Interviewer: The target is a LysR family transcriptional regulator from Alphaproteobacteria: MLQHRQLEAFNAVMISGSTVRAAELMGVTQPAVSRLIAELEAAVRFGLFDRVRGRLVPTPEGKLFHREVEASFVGLDRLQNAAASIRDYGTGSIRIASLAAAGTVIVP

The starting nanobody, numbered sequentially along its chain, is: EVQLVESGGGQVETGGSLRLSCQASGSIKNIMRMAWFRQRPGKEREFVATIDYSGGSTTYGSSVKGRFTISRDNAKSTVYLQMNSLKPEDTAVYYCYALLSRGESWGQGTQVTVSS

The two are predicted to dock like this:
């Protein structure tokens, strides 16, 4: 099962390029970041990084997965915004429905 | 797509205080964490402090813990670094940093000089 901390650690390493910096940004130790990455790799059953000459290099699978991780964070942000809109007397955010009776109307 | 502008740097005597500010603009909803780094003369850039975007969790580098405080004002999209009990060793260029959901952003840096 994927856990938010694992995805957060993975994102921080992918963006910063360093487990040291990822650890600093997350407020944890470098071994904790490495453990979170290893747990995530076990959960997805593919490698996210290669360890070449002491450097972490993203695998092709890691790059593909990172795009999905970035999308998941956008989705969480959208939920938070929708909740705020609901609290503020507005309707939740809604993208438009097509007209059922029209059949020929295409939403741009 | 996030721009960071630091301010508040300057010269201060040992034992003095300064407050740095970093205002974020642009796609600020993409910010996941904000941080301060610094580069002392002849040294590599080093971590100073970080705060998550909700303003809950803070962490400090060991050389500044207890003396520096990171905080944020959500209404102004601004992160602060309150620096107390300054030492000559704190002389550095201080950089604001943002970790985004997609990418990262660095400020231009602001000089802090602590005189004896």

Designer: Every structure here, and every gain, loss or lack of change, is computed rather than measured.

Interviewer: What does L100→D do in the nanobody's CDR3?

Designer: It is predicted to impair binding. L100 only grazes the target's N11 and I15, and the aspartate mutant cannot be placed reliably. A charge beside the hydrophobic I15 may be costly.

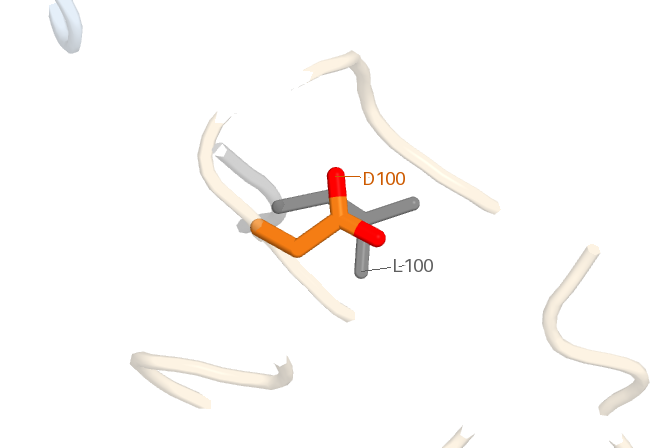
L100→D, with no target residue near enough to draw; close-ups show old side chains in gray, new ones in orange and target residues in blue. These views use one predicted model apiece and draw its polar contacts as dashes; the text follows the consensus of the predictions, so the two can differ.

Interviewer: And L100→W/R102→K, both in CDR3?

Designer: Predicted binding is reduced. The larger W100 still just brushes the target's N11 and I15. R102 rests against target E70, whereas lysine only skims I15, E70 and V74. That looser fit may matter, but neither mutation can be blamed alone.

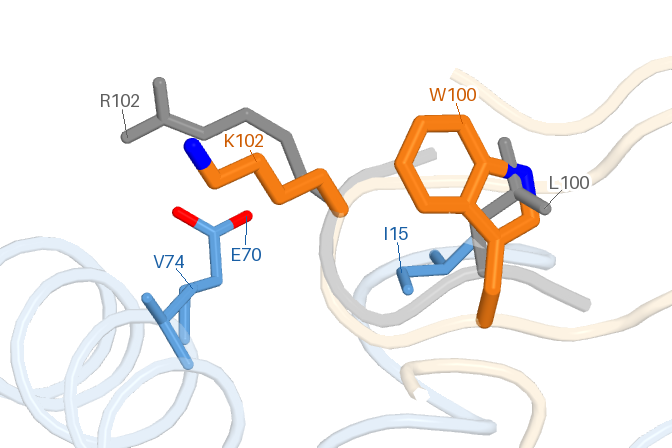
L100→W/R102→K with target I15, E70 and V74.

Interviewer: What about Y97→S, at the base of CDR3?

Designer: Predicted binding falls sharply. The tyrosine lies against the target's L25, and with serine no dependable arrangement emerges. A small polar group probably cannot cover that leucine as an aromatic ring does.

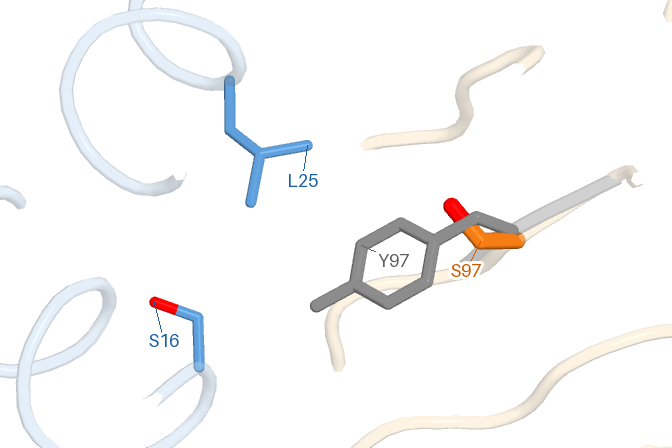
Y97→S, laid onto the template's pose, with target S16 and L25.

Interviewer: How does L99→I fare, in the same loop?

Designer: It is predicted to impair binding. L99 sits against A12 and I15 on a target helix, while the mutant's position is uncertain. Isoleucine is equally hydrophobic but branches nearer the backbone, so shape seems to count here.

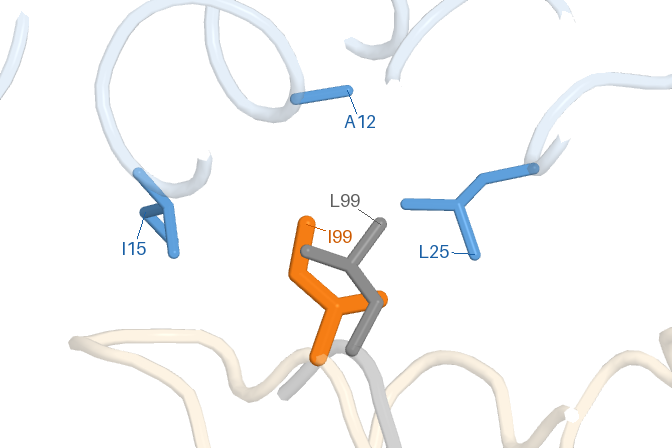
L99→I with target A12, I15 and L25.

Interviewer: Suppose both positions change, as Y97→K/L99→F?

Designer: Predicted binding is greatly reduced, and the model offers no trustworthy complex. Lysine brings a charge to where the ring covers target L25, and phenylalanine may crowd A12 and I15. Their separate effects are unknown.

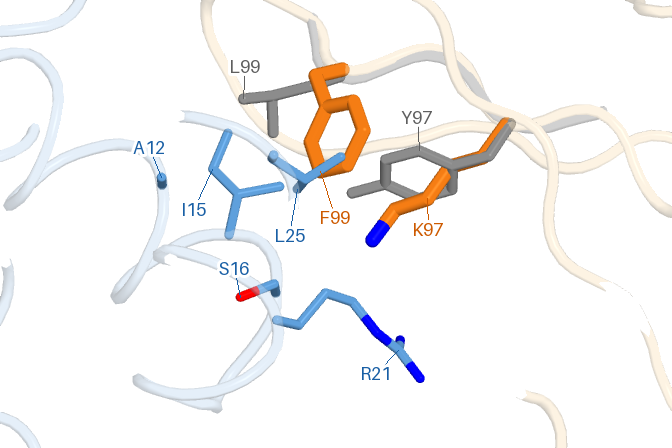
Y97→K/L99→F, laid onto the template's pose, with target A12, I15, S16, R21 and L25.

Interviewer: What happens with R102→H?

Designer: Predicted binding is essentially unchanged, so the template stays. Histidine leans on the target's E70 as arginine does, and the binder's R33 gains a salt bridge to target E8, without net benefit.

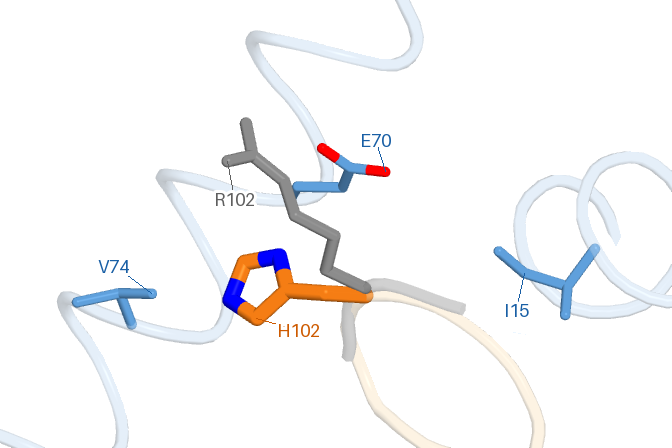
R102→H with target I15, E70 and V74.

Interviewer: And K29→T/T59→V, in CDR1 and CDR2?

Designer: The pair is predicted to impair binding. In the template, K29 grazes the target's D77 and N81, and T59 meets G27 in a target loop. The mutant removes a charge and a hydroxyl, but its placement is too uncertain to show which matters.

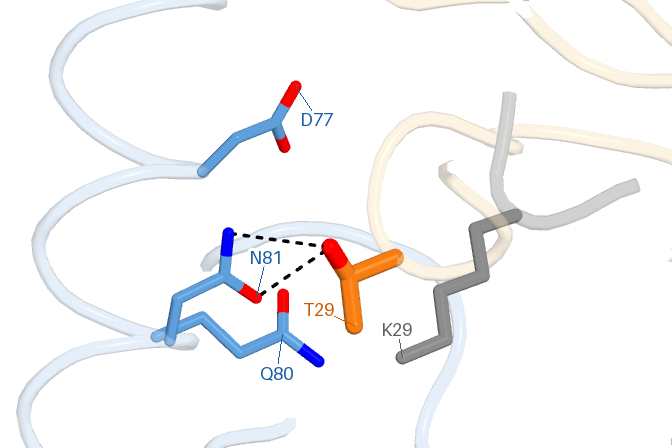
K29→T with target D77, Q80 and N81.

Interviewer: What about K29→H by itself?

Designer: Predicted binding stays about the same, and the template keeps its lysine. Both side chains make only glancing contact with target D77 and N81, suggesting that this edge does not need a full positive charge.

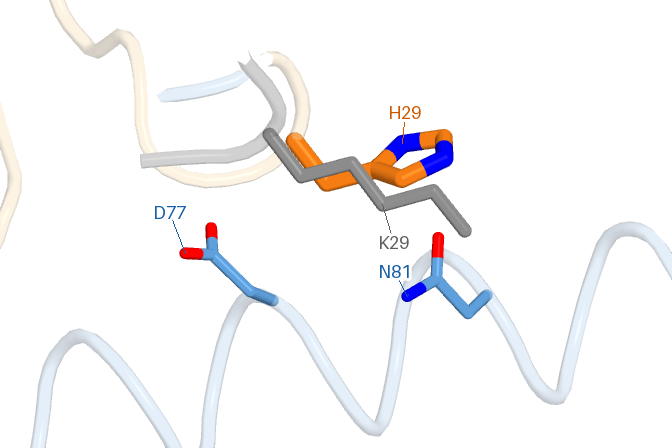
K29→H with target D77 and N81.

Interviewer: How about A35→V, at the end of CDR1?

Designer: Predicted binding is reduced. The alanine just reaches the target's L25, and valine leaves the docking unresolved. There may be no room for extra methyl groups, though the contacts cannot establish that.

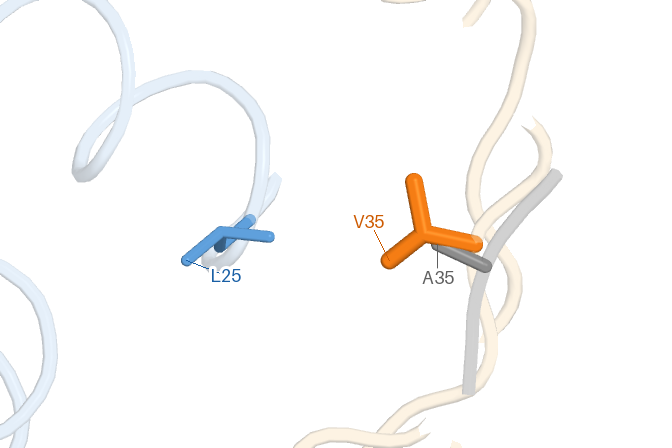
A35→V with target L25.

Interviewer: What does S101→D do in CDR3?

Designer: It is predicted to impair binding severely. Serine lightly touches target N11, I15, E70 and F73, and the mutant has no reliable placement. Aspartate would put a negative charge near both E70 and hydrophobic side chains, a plausible cause.

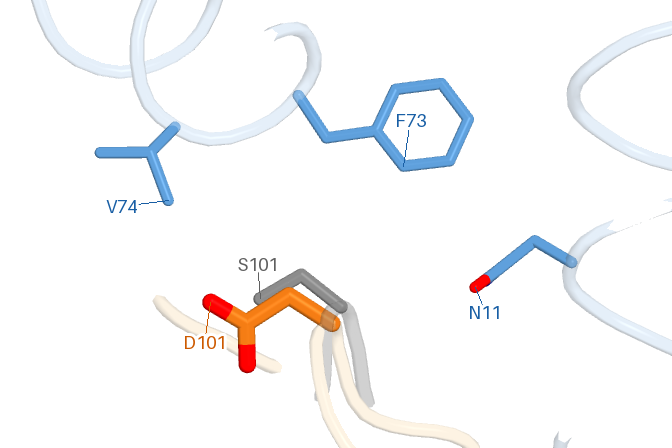
S101→D, laid onto the template's pose, with target N11, F73 and V74.

Interviewer: And R102→I/E104→K, further along that loop?

Designer: Predicted binding drops steeply. The template sets R102 against target E70 and E104 against I15, and neither contact can be confirmed in the mutant. Removing one charge and reversing another may upset the loop's fit, but the effects cannot be separated.

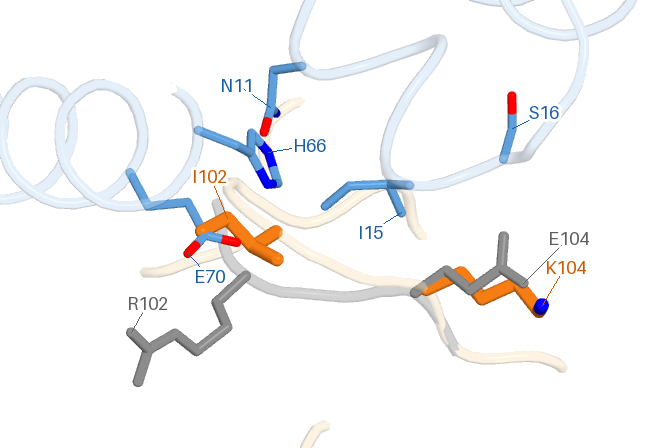
R102→I/E104→K, laid onto the template's pose, with target N11, I15, S16, H66 and E70.

Interviewer: What about G103→P, between those two?

Designer: Predicted binding is much reduced, with no well-defined complex. Glycine hardly reaches the target's I15 and E70, so lost contact explains little. More likely, CDR3 needs a backbone shape that proline forbids.

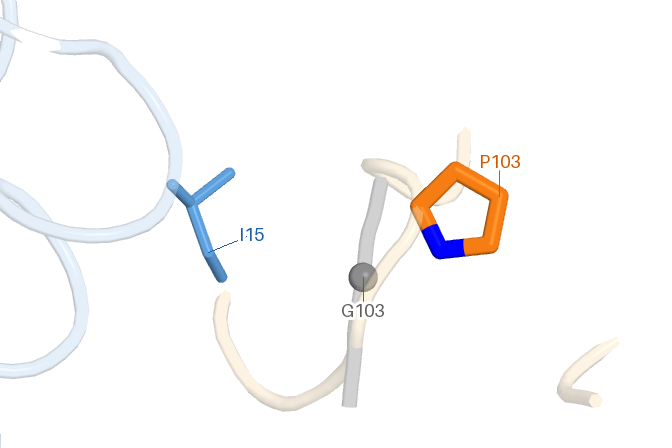
G103→P with target I15.

Interviewer: How does R102→Q compare?

Designer: Predicted binding is about level, and arginine stays. Glutamine rests on target E70 and V74, while the binder's R33 loses its packing against L25. As with histidine, a polar residue seems adequate here without a full charge.

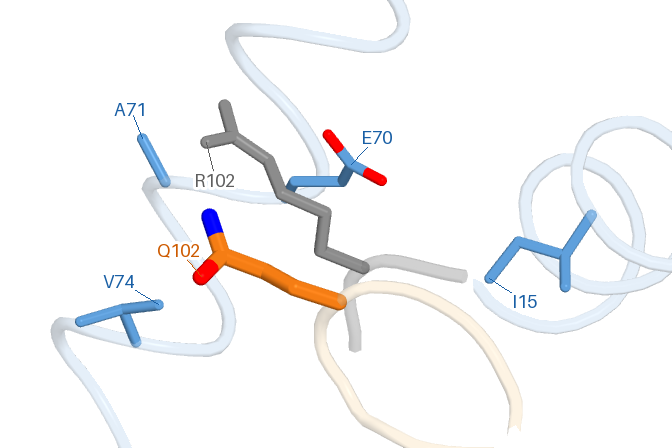
R102→Q with target I15, E70, A71 and V74.

Interviewer: And E104→A on its own?

Designer: That is predicted to impair binding heavily. Glutamate lies along the target's I15, and with alanine the binder cannot be positioned with confidence. The side chain's length, its charge or both appear important.

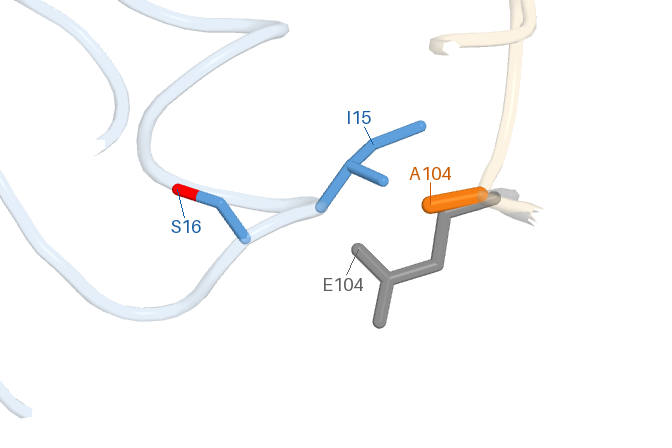
E104→A, laid onto the template's pose, with target I15 and S16.

Interviewer: What happens with L100→G?

Designer: Predicted binding is improved, and this becomes the template. Where leucine only brushes the target, glycine's backbone forms a hydrogen bond to N11, and the binder's L99 now also reaches target L25. Glycine may let the loop settle in a way that leucine, aspartate and tryptophan do not.

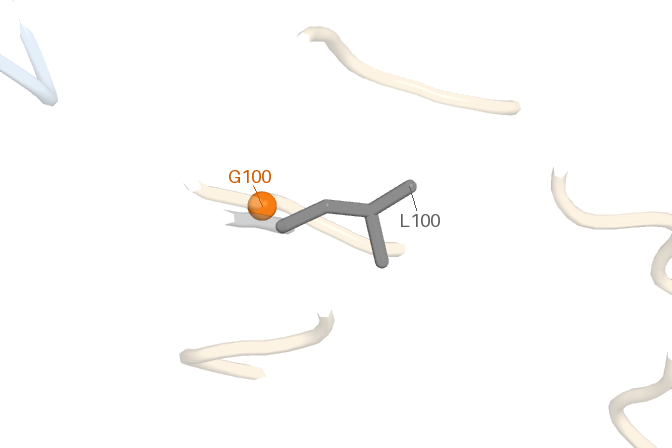
L100→G, with no target residue near enough to draw.

Interviewer: What about R33→Y in CDR1?

Designer: It is predicted to improve binding and is carried forward with G100. Arginine packs against target L25 and M26 and hydrogen-bonds to the L25 backbone, but sits near the like-charged R5. Tyrosine keeps the packing without that charge, probably relieving repulsion. The binder's T50 now supplies a hydrogen bond to the L25 backbone, and Y97 gains contact with target R21.

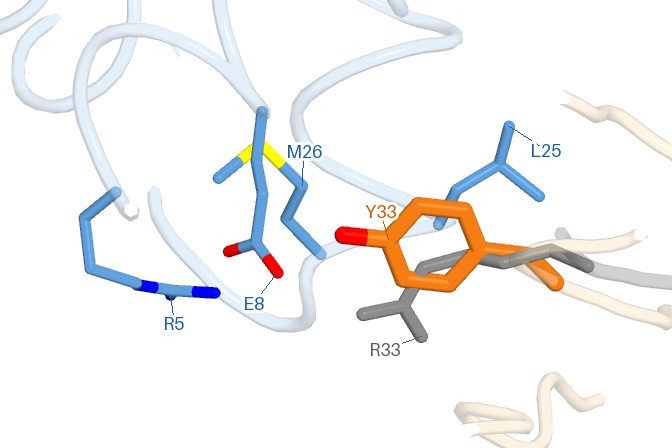
R33→Y with target R5, E8, L25 and M26.

Interviewer: And T50→R/S101→P, in CDR2 and CDR3?

Designer: Predicted binding is greatly reduced. Position 50 gives up its hydrogen bond and packing with target L25; the arginine meets M26 and forms a salt bridge with E8, but approaches the positive R5. Position 101 moves from target F73, where serine rests in this template, to E70.

The binder also shifts. Its M32 gains E8 and N11 and its Y33 bonds to the L25 backbone, but F37 and Y97 leave R21, and F47 leaves E24. Those losses may outweigh the gains, and either mutation could be responsible.

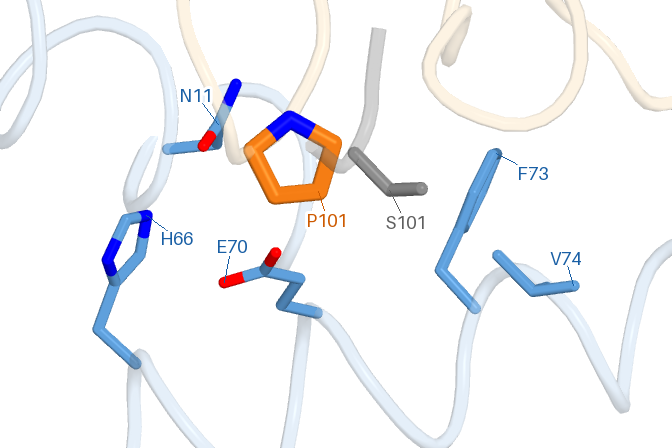
S101→P with target N11, H66, E70, F73 and V74.

Interviewer: How does G55→S/S101→F fare, in the same two loops?

Designer: The pair is predicted to improve binding, and both are kept. Position 55 has no lasting target contact before or after. Phenylalanine extends position 101's contact from target F73 to V74 as well, and the binder's M32 gains E8. An aromatic ring on that hydrophobic patch is the likelier explanation, though no mutant isolates it.

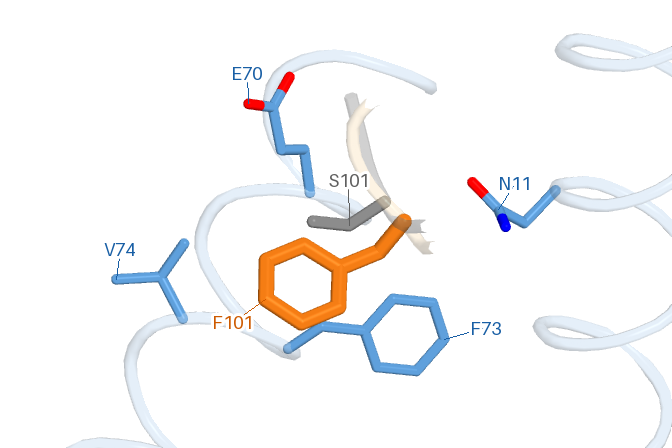
S101→F with target N11, E70, F73 and V74.

Interviewer: Which design is best overall?

Designer: The one carrying R33→Y/G55→S/L100→G/S101→F. Its predicted binding is greatly improved over the start, and its interface is modelled with confidence.

Its sequence is: EVQLVESGGGQVETGGSLRLSCQASGSIKNIMYMAWFRQRPGKEREFVATIDYSSGSTTYGSSVKGRFTISRDNAKSTVYLQMNSLKPEDTAVYYCYALGFRGESWGQGTQVTVSS

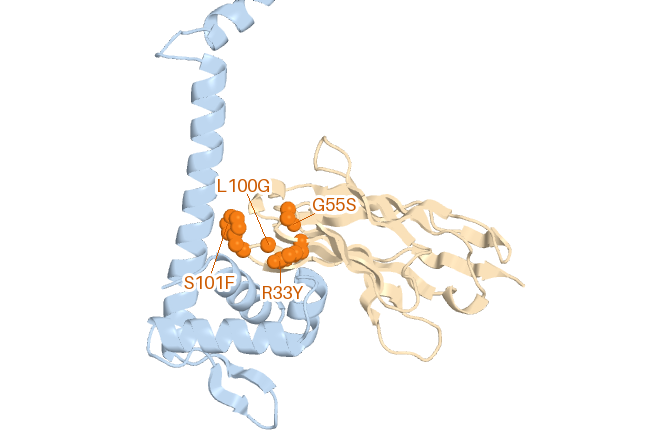
The whole final complex, with the target pale blue, the binder pale orange and side chains that differ from the start as orange spheres.

Interviewer: So what does this target want from a binder?

Designer: The predictions favor hydrophobic cover for the target's A12, I15, L25 and M26, supplied by aromatic rings at binder positions 33 and 97 and leucine at 99. On the target's F73 side they favor M32 and, probably, phenylalanine at 101, which also covers V74. Framework residues F37 and F47 rest on target R21 and E24.

Polar contacts complete the modelled fit. The binder's T50 bonds to the L25 backbone, and the backbone of G100 bonds to N11. E104 lies against I15 and, in the final design, forms a salt bridge with R21. R102 forms one with E70, although histidine or glutamine does about as well in the starting design.

The predictions argue against positive charge near the target's R5, aspartate at binder position 100 or 101, and proline at 103. They also disfavor trimming Y97 or E104, enlarging A35, or replacing L99 even with isoleucine.